# Side-chain swaps in an antibody Fv modelled against an HxlR family regulator

The target is a DNA-binding HxlR family transcriptional regulator from Catenuloplanes.

Target sequence: MTTQDAVDQLAASVFARHCTSRGILEDVAGKWGVLALAALNGGTYRFNALRRRVDGVSEKMLAQTLQALERDGLVRRDVQATIPPRVEYSLTPFGATVAGKVVELVELIQDEVDRRNVG

Starting Fv: VH: EVQLVESGGGLVQPDGSLRLSCAVSGYYDINKFTMNWIRQTPGKGLEWVASVNPKGSTYYNPSVKGRITISRDGSKNTFYLQMNSLRAEDTAVYYCAKTKEILVFKFLDVWGQGTLVTVSS VL: DIQLTQSPSSLSASVGDRVTITCRASKSGSGGIPILINWYQQKPGRAPKLLIYATKNLKSGVPSRFSGSGSGTDFTLTISSLQPEDFATYYCQQFEGDVGTFGQGTKVEIK

The two are predicted to dock like this:
Amino acid sequence: MTTQDAVDQLAASVFARHCTSRGILEDVAGKWGVLALAALNGGTYRFNALRRRVDGVSEKMLAQTLQALERDGLVRRDVQATIPPRVEYSLTPFGATVAGKVVELVELIQDEVDRRNVG
Amino acid sequence: EVQLVESGGGLVQPDGSLRLSCAVSGYYDINKFTMNWIRQTPGKGLEWVASVNPKGSTYYNPSVKGRITISRDGSKNTFYLQMNSLRAEDTAVYYCAKTKEILVFKFLDVWGQGTLVTVSS
Amino acid sequence: DIQLTQSPSSLSASVGDRVTITCRASKSGSGGIPILINWYQQKPGRAPKLLIYATKNLKSGVPSRFSGSGSGTDFTLTISSLQPEDFATYYCQQFEGDVGTFGQGTKVEIK
């Protein structure tokens, strides 16, 4: 047990304002992060197809969201050398794990809302 | 919970007509979800037939185009499938099934028990 | 229109076996939108039951021995350890908007 090990454990905490885990959580849990990850859970998208799937997002906001998720190691951006050039987005292995949890959370919430609407 | 009960099946002669009903219980506003009719034969398995969405837009399998109409009546909490000019290949068990949407994902979450339509040859 | 072809049409397996069923789409999703495959289980005399939605998402309450995978035009349902209650017919299905399409089904028989 070392002091550096204790500091490293605290630095990984999502409750510490400056930790890497908190930064990733904030990108994931943001309005557009949740929706982008959920859509990409279904497979690879071109940018404009993804923008149409994430209803209400602007081009600027989606691009910023995808850049953040790429920096976090959740999203892969692939530029195809076609004419015209084609940019595709997909999940990394870690991104797929995170997106799966996001979809499970949404399912849980929608199932509860459905239960309440029965009466 | 939501329950779906089909009725109106039976024996009909070729070129005849039937109206199938899908009664919805356990949910108060059928105008809010997409309903589907799916049919099943031993030789062909499951075949999607028609759907109607909340906006009232209707969609049909090309195999039934012009002979089948899907509709709904919110006052009776019931969906209908009007089947005209029936043919032997229309013999099947007919199910109604509700589309569920989770984000952009669509799937059939609640199914009725089915009603048999037999078209004598 | 996208057509779905399942293979095999039927299979026999023993309790405990790993079972794999494939679903192939006749073309890829248009407009940069991926094909999303749903998987249903149907036992004789009963309506189908959803197992997997949007290719890989296990519906709540479905046993974890079921899993889905795939992308592009090739999709798979896997049962990691076949149980006696898994004797059924399995269907893949997809929606294009509000228009649905089913595969022809795969019957799983227990030896």
């Amino acid at each position: 047990m070392t002091t550096q090990d204790a500091v490293d454990q605290l630095a990984a905490s999502v409750f510490a304002r400056h930790c890497t885990s908190r930064g990733i959580l904030e990108d994931v849990a943001g309005k557009w992060g949740v929706l982008a990850l959920a859509a990409l859970n279904g497979g690879t998208y071109r940018f404009n197809a993804l923008r149409r799937r994430v209803d209400g997002v602007s081009e600027k906001m989606l691009a910023q969201t995808l850049q953040a998720l790429e920096r976090d190691g959740l999203v892969r951006r692939d530029v195809q050398a076609t004419i015209p050039p084609r940019v595709e987005y997909s999940l990394t292995p870690f991104g797929a794990t995170v997106a799966g949890k996001v979809v499970e959370l949404v399912e849980l919430i929608q199932d509860e809302v459905d239960r309440r609407n029965v009466g | 919970e939501v329950q779906l009960v089909e009725s109106g099946g039976g024996l009909v002669q070729p070129d005849g007509s039937l109206r199938l009903s899908c009664a919805v219980s356990g949910y108060y506003d059928i105008n809010k979800f997409t309903m589907n009719w799916i049919r099943q034969t031993p030789g062909k398995g499951l075949e999607w037939v028609a759907s109607v969405n909340p906006k009232g837009s209707t969609y049909y399998n090309p195999s039934v185009k012009g002979r089948i109409t899907i509709s709904r009546d919110g006052s009776k909490n019931t969906f209908y499938l009007q089947m005209n000019s029936l043919r032997a290949e229309d013999t099947a068990v007919y199910y109604c099934a509700k589309t569920k949407e989770i984000l952009v994902f669509k799937f059939l979450d609640v199914w009725g028990q089915g009603t048999l339509v037999t078209v004598s040859s | 229109d996208i057509q779905l072809t399942q293979s095999p049409s039927s299979l026999s397996a023993s309790v405990g076996d790993r079972v794999t069923i494939t679903c192939r789409a006749s073309k890829s999703g248009s407009g940069g939108i991926p094909i999303l495959i749903n998987w249903y289980q149907q036992k004789p005399g009963r309506a189908p039951k959803l197992l997997i939605y949007a290719t890989k998402n296990l519906k709540s309450g479905v046993p974890s021995r079921f899993s889905g995978s795939g992308s592009g035009t090739d999709f798979t349902l896997t049962i990691s350890s076949l149980q006696p209650e898994d004797f059924a017919t399995y269907y893949c299905q997809q929606f294009e908007g509000d228009v649905g399409t089913f595969g022809q089904g795969t019957k799983v028989e227990i030896k």

All structures and binding outcomes described here are computed predictions, not measurements.

## L:I33->G

The L:I33->G variant is predicted to associate with the target more readily than the starting design. (H: and L: mark the binder's heavy and light chains, each numbered sequentially; target residues have no prefix.) In CDR-L1, L:I33 rests against Y45 in a target loop, whereas glycine only grazes T44, Y45 and A49. H:Y27 also loses touch with N117. These contacts do not explain the gain, though less bulk or a freer backbone may help CDR-L1 settle. The variant becomes the best design so far.

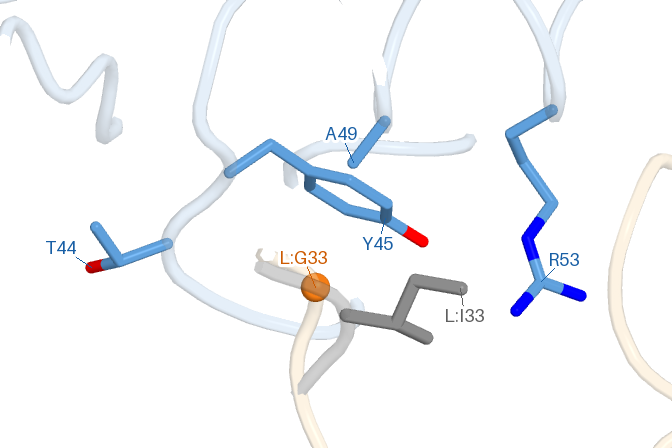
L:I33->G near T44, Y45, A49 and R53, with the old side chain in gray, the new one in orange and target residues in blue. These views use one predicted model apiece and draw its polar contacts as dashes; the discussion ignores those that don't recur across predictions.

## L:G31->S + L:G33->Y + L:K59->H

This variant may well bind less tightly than the best design so far, according to the prediction. L:S31 keeps the backbone hydrogen bond to R52, and L:Y33 lies against A49, R52 and R53, hydrogen bonding to R52. In CDR-L2, however, histidine loses the salt bridges from L:K59 to E107 and D111, and CDR-H3 gives up contacts with A39, Q110 and D114. A shorter, mostly neutral side chain plausibly suits the acidic patch poorly, but the swaps cannot be judged separately. None is kept.

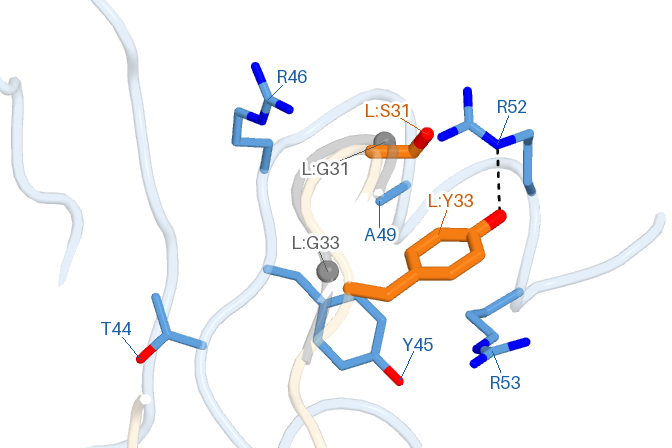
L:G33->Y and L:G31->S beside target residues including Y45, A49, R52 and R53.

## H:F105->M + L:G31->K + L:G32->P

The variant is expected to bind less avidly than the best design so far. In CDR-H3, methionine retains the contact of H:F105 with V103 but not with G42. L:K31 loses the backbone hydrogen bond to R52 and brings positive charge to an arginine-rich surface. L:P32 meets A49 and R52 but gives up glycine's main-chain hydrogen bond with R46. Any of these changes could contribute, and all are discarded.

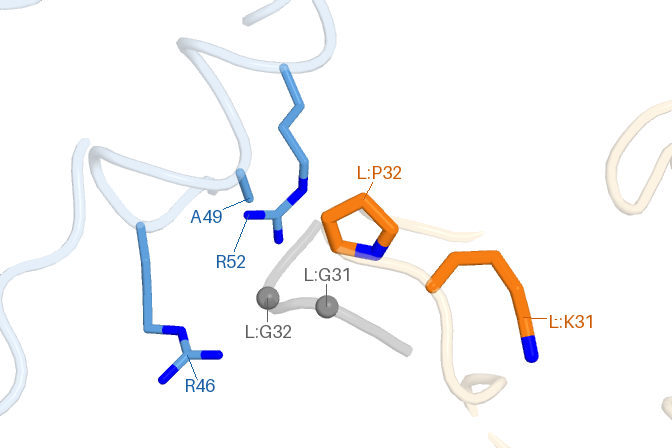
L:G32->P and L:G31->K with R46, A49 and R52.

## L:K59->R

The L:K59->R variant is predicted to associate more readily than the best design so far. Like lysine, arginine lies along E107 and forms salt bridges with E107 and D111. Its broad guanidinium group may bridge these carboxylates with better geometry. H:Y27 regains N117, while H:I102 leaves Q110, H:V104 loses a backbone hydrogen bond to R53, and the L:S60 side chain releases E107. The swap is carried forward alongside L:G33.

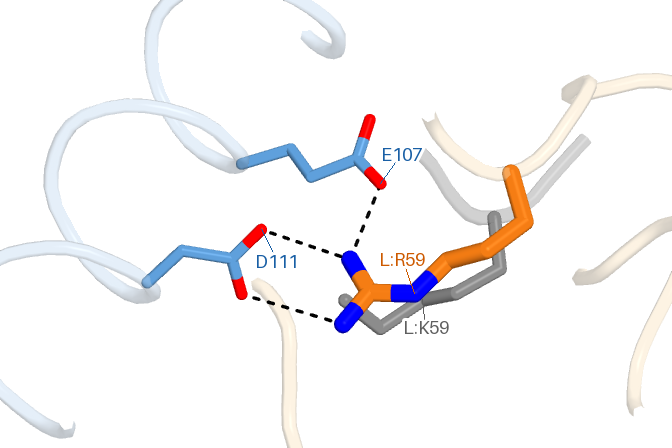
L:K59->R with E107 and D111.

## H:N31->Y

Taken alone, H:N31->Y may well leave predicted binding as tight as in the best design so far. Neither residue at this CDR-H1 position holds a lasting contact with the target, so the ring apparently finds no partner. H:Y27 slips off N117 at no evident cost. The swap is not adopted.

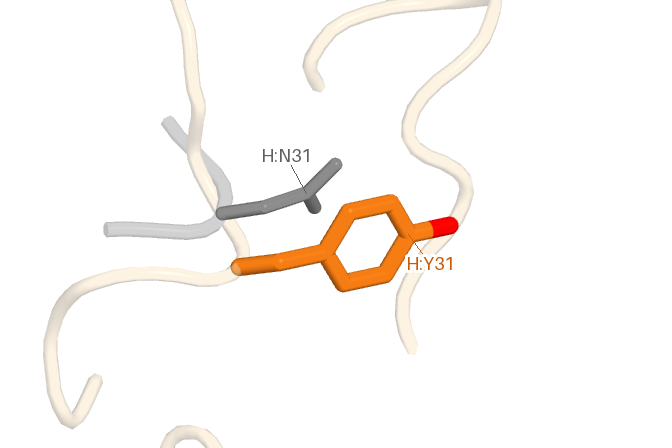
H:N31->Y, with no target residue near enough to show.

## H:Y28->F + L:G31->L + L:N57->W

The variant is expected to bind about as well as the best design so far. H:Y28 lies against G119, whereas phenylalanine only brushes N117. L:L31 keeps the backbone hydrogen bond to R52 and also leans on that residue. L:W57 preserves asparagine's hydrogen bond to N41 and contact with V103, and reaches G100. In CDR-H3, H:L103 gains V34 and L35 but loses its backbone hydrogen bond to Q110, and H:F105 leaves N41 and G42. Gains and losses may cancel, and the swaps are set aside.

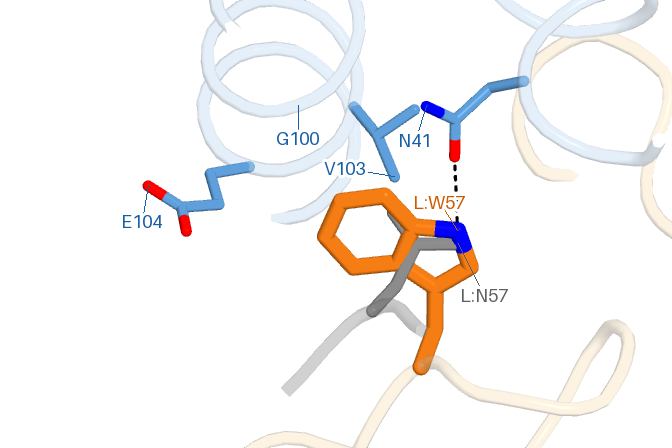
L:N57->W among N41, G100, V103 and E104.

## H:E101->K

The H:E101->K variant is predicted to associate as readily as the best design so far. Both residues hydrogen bond to Q110 through the backbone, which probably explains why reversing the side-chain charge matters so little. H:E101 stays.

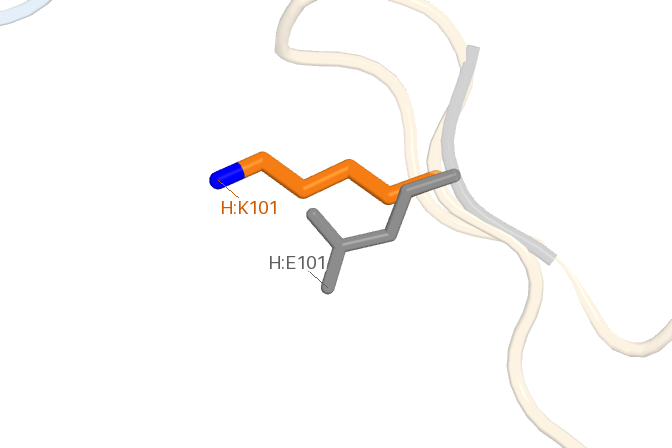
H:E101->K, with no target residue drawn nearby.

## L:G33->A

On its own, L:G33->A is modelled as binding about as tightly as the best design so far. The methyl group restores the Y45 contact that isoleucine originally made, without a net benefit. Since alanine matches glycine and glycine outperforms isoleucine, small size seems to matter more here than touching Y45. Glycine is retained.

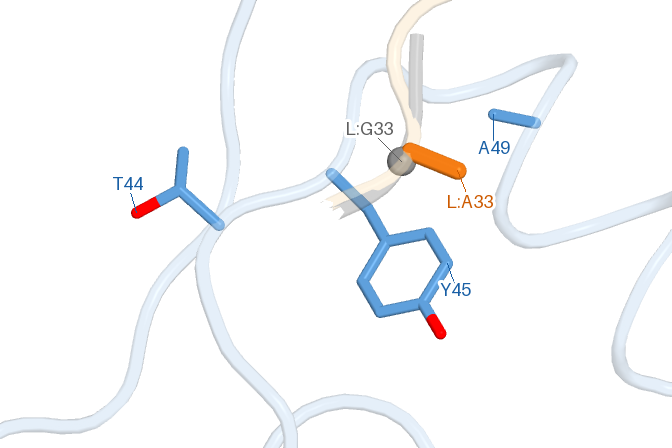
L:G33->A beside T44, Y45 and A49.

## L:R59->N

The L:R59->N variant is expected to bind less avidly than the best design so far. Short, neutral asparagine scarcely reaches E107 and forms no salt bridge with it or D111. The H:K100 salt bridge to D114 and the H:Y27 contact with N117 also disappear. Together with the lysine and histidine results, this suggests that the position needs both reach and positive charge. Arginine stays.

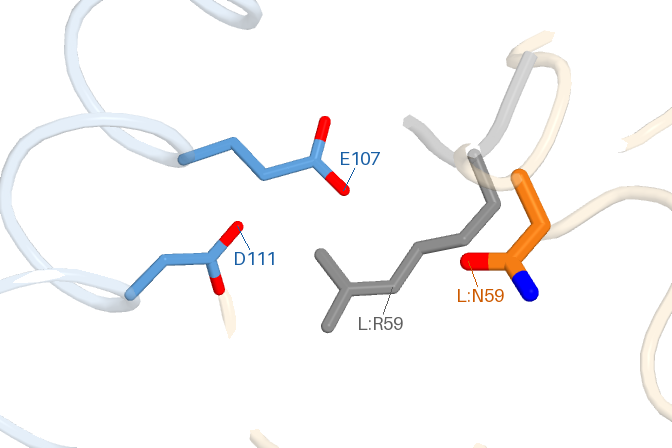
L:R59->N with E107 and D111.

## L:I35->H

The L:I35->H variant is predicted to associate as readily as the best design so far. Isoleucine and histidine both make only glancing contact with G42, so this CDR-L1 side chain appears to contribute little directly. The swap is not kept.

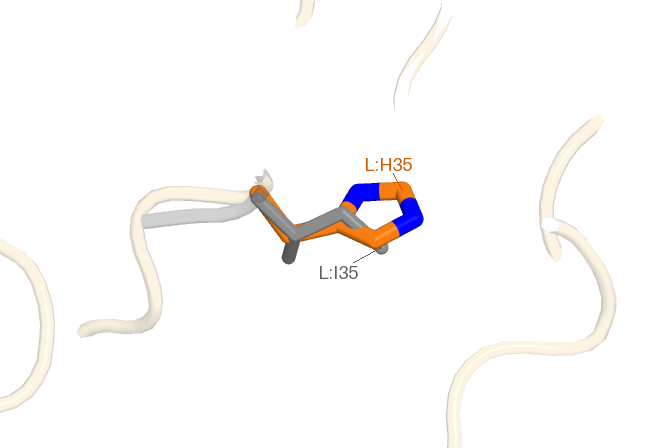
L:I35->H, with no target residue close enough to draw.

## L:S60->T

Taken alone, L:S60->T may well match the best design so far in predicted binding. Threonine keeps the backbone hydrogen bond to E107 and adds one from its hydroxyl. An exposed hydrogen bond competes with water, which may be why it brings no clear gain. Serine remains.

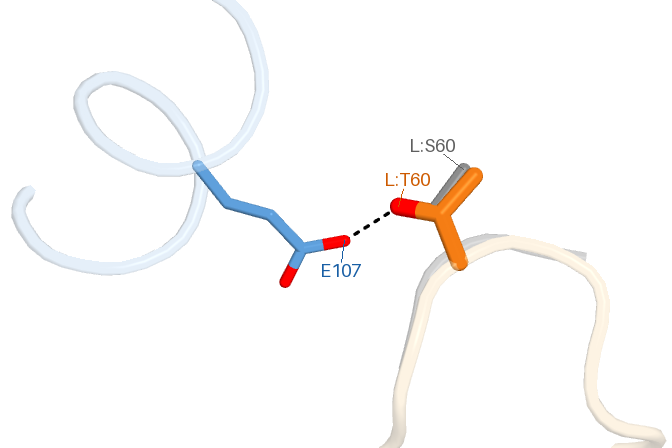
L:S60->T next to E107.

## L:G32->R

The L:G32->R variant is expected to bind about as well as the best design so far. The main-chain hydrogen bond with R46 gives way to a backbone hydrogen bond to R53. H:L103 gains V34 and L35, and H:F105 moves from N41 and G42 to A38, while L:P34 also leaves G42. The interface seems to trade comparable contacts, and the R46 bond looks replaceable. Glycine is retained.

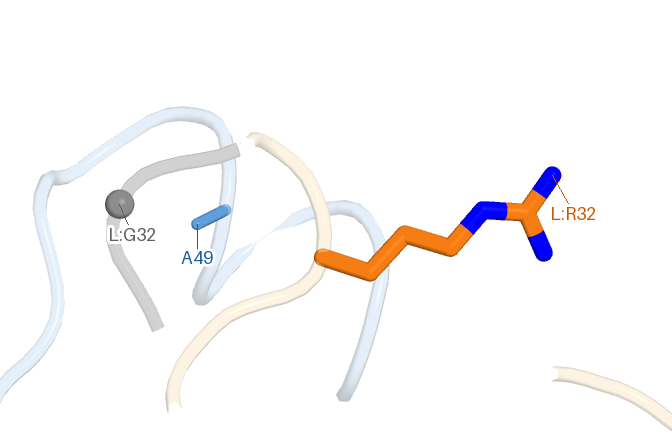
L:G32->R near A49, with the old binder laid onto the new pose.

## L:Y53->L

The L:Y53->L variant is predicted to associate less readily than the best design so far. This framework tyrosine lies across V103 and E107 and hydrogen bonds to E107, while leucine keeps no stable hold on the target. H:K100 switches its salt bridge from D114 to E107, and H:L103 loses its backbone hydrogen bond to Q110. Leucine probably lacks the reach and flat face to cover this part of the helix, as well as the hydroxyl. Tyrosine stays.

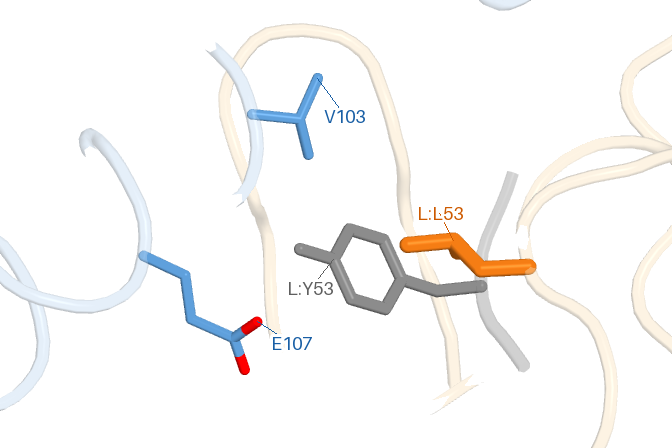
L:Y53->L with V103 and E107.

## H:K100->R + H:I102->L + L:G31->D

This variant may well bind more tightly than the best design so far, according to the prediction. H:R100 keeps the salt bridges to D111 and D114 and also lies against Q110, hydrogen bonding to it. H:L102 spans V106, E107 and Q110, where isoleucine met only E107. L:D31 retains the backbone hydrogen bond to R52 and adds a salt bridge with R53, complementing that basic surface.

Elsewhere, H:Y27 gains a main-chain hydrogen bond with N117 and H:Y28 bonds to D114, while some CDR-H3 contacts with G42, R53 and Q110 lapse. Each swap is chemically plausible, but none is tested alone, so the credit is shared. All are carried forward.

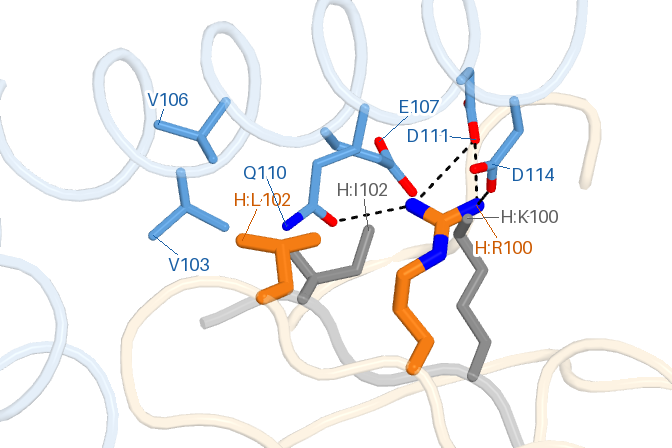
H:K100->R and H:I102->L against V103, V106, E107, Q110, D111 and D114.

## The final design

The best design overall combines H:K100->R + H:I102->L + L:G31->D + L:G33->G's earlier source swap L:I33->G + L:K59->R. It is predicted to bind far better than the starting Fv, and its interface is modelled with confidence.

Final Fv: VH: EVQLVESGGGLVQPDGSLRLSCAVSGYYDINKFTMNWIRQTPGKGLEWVASVNPKGSTYYNPSVKGRITISRDGSKNTFYLQMNSLRAEDTAVYYCAKTRELLVFKFLDVWGQGTLVTVSS VL: DIQLTQSPSSLSASVGDRVTITCRASKSGSDGGPILINWYQQKPGRAPKLLIYATKNLRSGVPSRFSGSGSGTDFTLTISSLQPEDFATYYCQQFEGDVGTFGQGTKVEIK

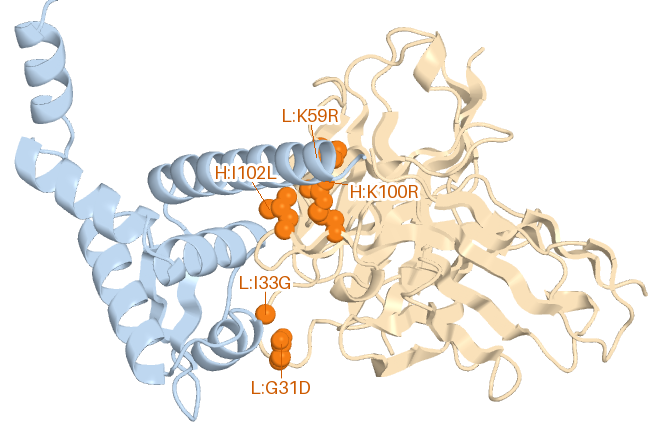
The whole final complex, with the target in pale blue, the binder in pale orange and side chains that differ from the start as orange spheres.

## What the predictions favor

The predictions favor long, positive side chains facing the acidic helix: arginine at L:59 for E107 and D111, and, with less direct evidence, arginine at H:100 for D111 and D114. They also favor tyrosine at L:53 across V103 and E107.

Between the target's helices, the favored design places hydrophobic CDR-H3 residues H:L102, H:L103, H:V104 and H:F105 against V34, L35, A38, A39, V103 and V106. L:K56 and L:N57 hydrogen bond to N41, while H:Y27 and H:Y28 hold the target's C-terminal end. In CDR-L1, L:P34 and L:L36 cover G42, and glycine or alanine suits L:33. Aspartate at L:31 complements R53, although its separate contribution is unknown.

The changes to avoid are a short, neutral residue at L:59, leucine in place of L:Y53, and probably bulk at L:33. The swaps tried at H:31, H:101, L:35 and L:60 offer no predicted gain, and an added contact does not by itself signal better predicted binding.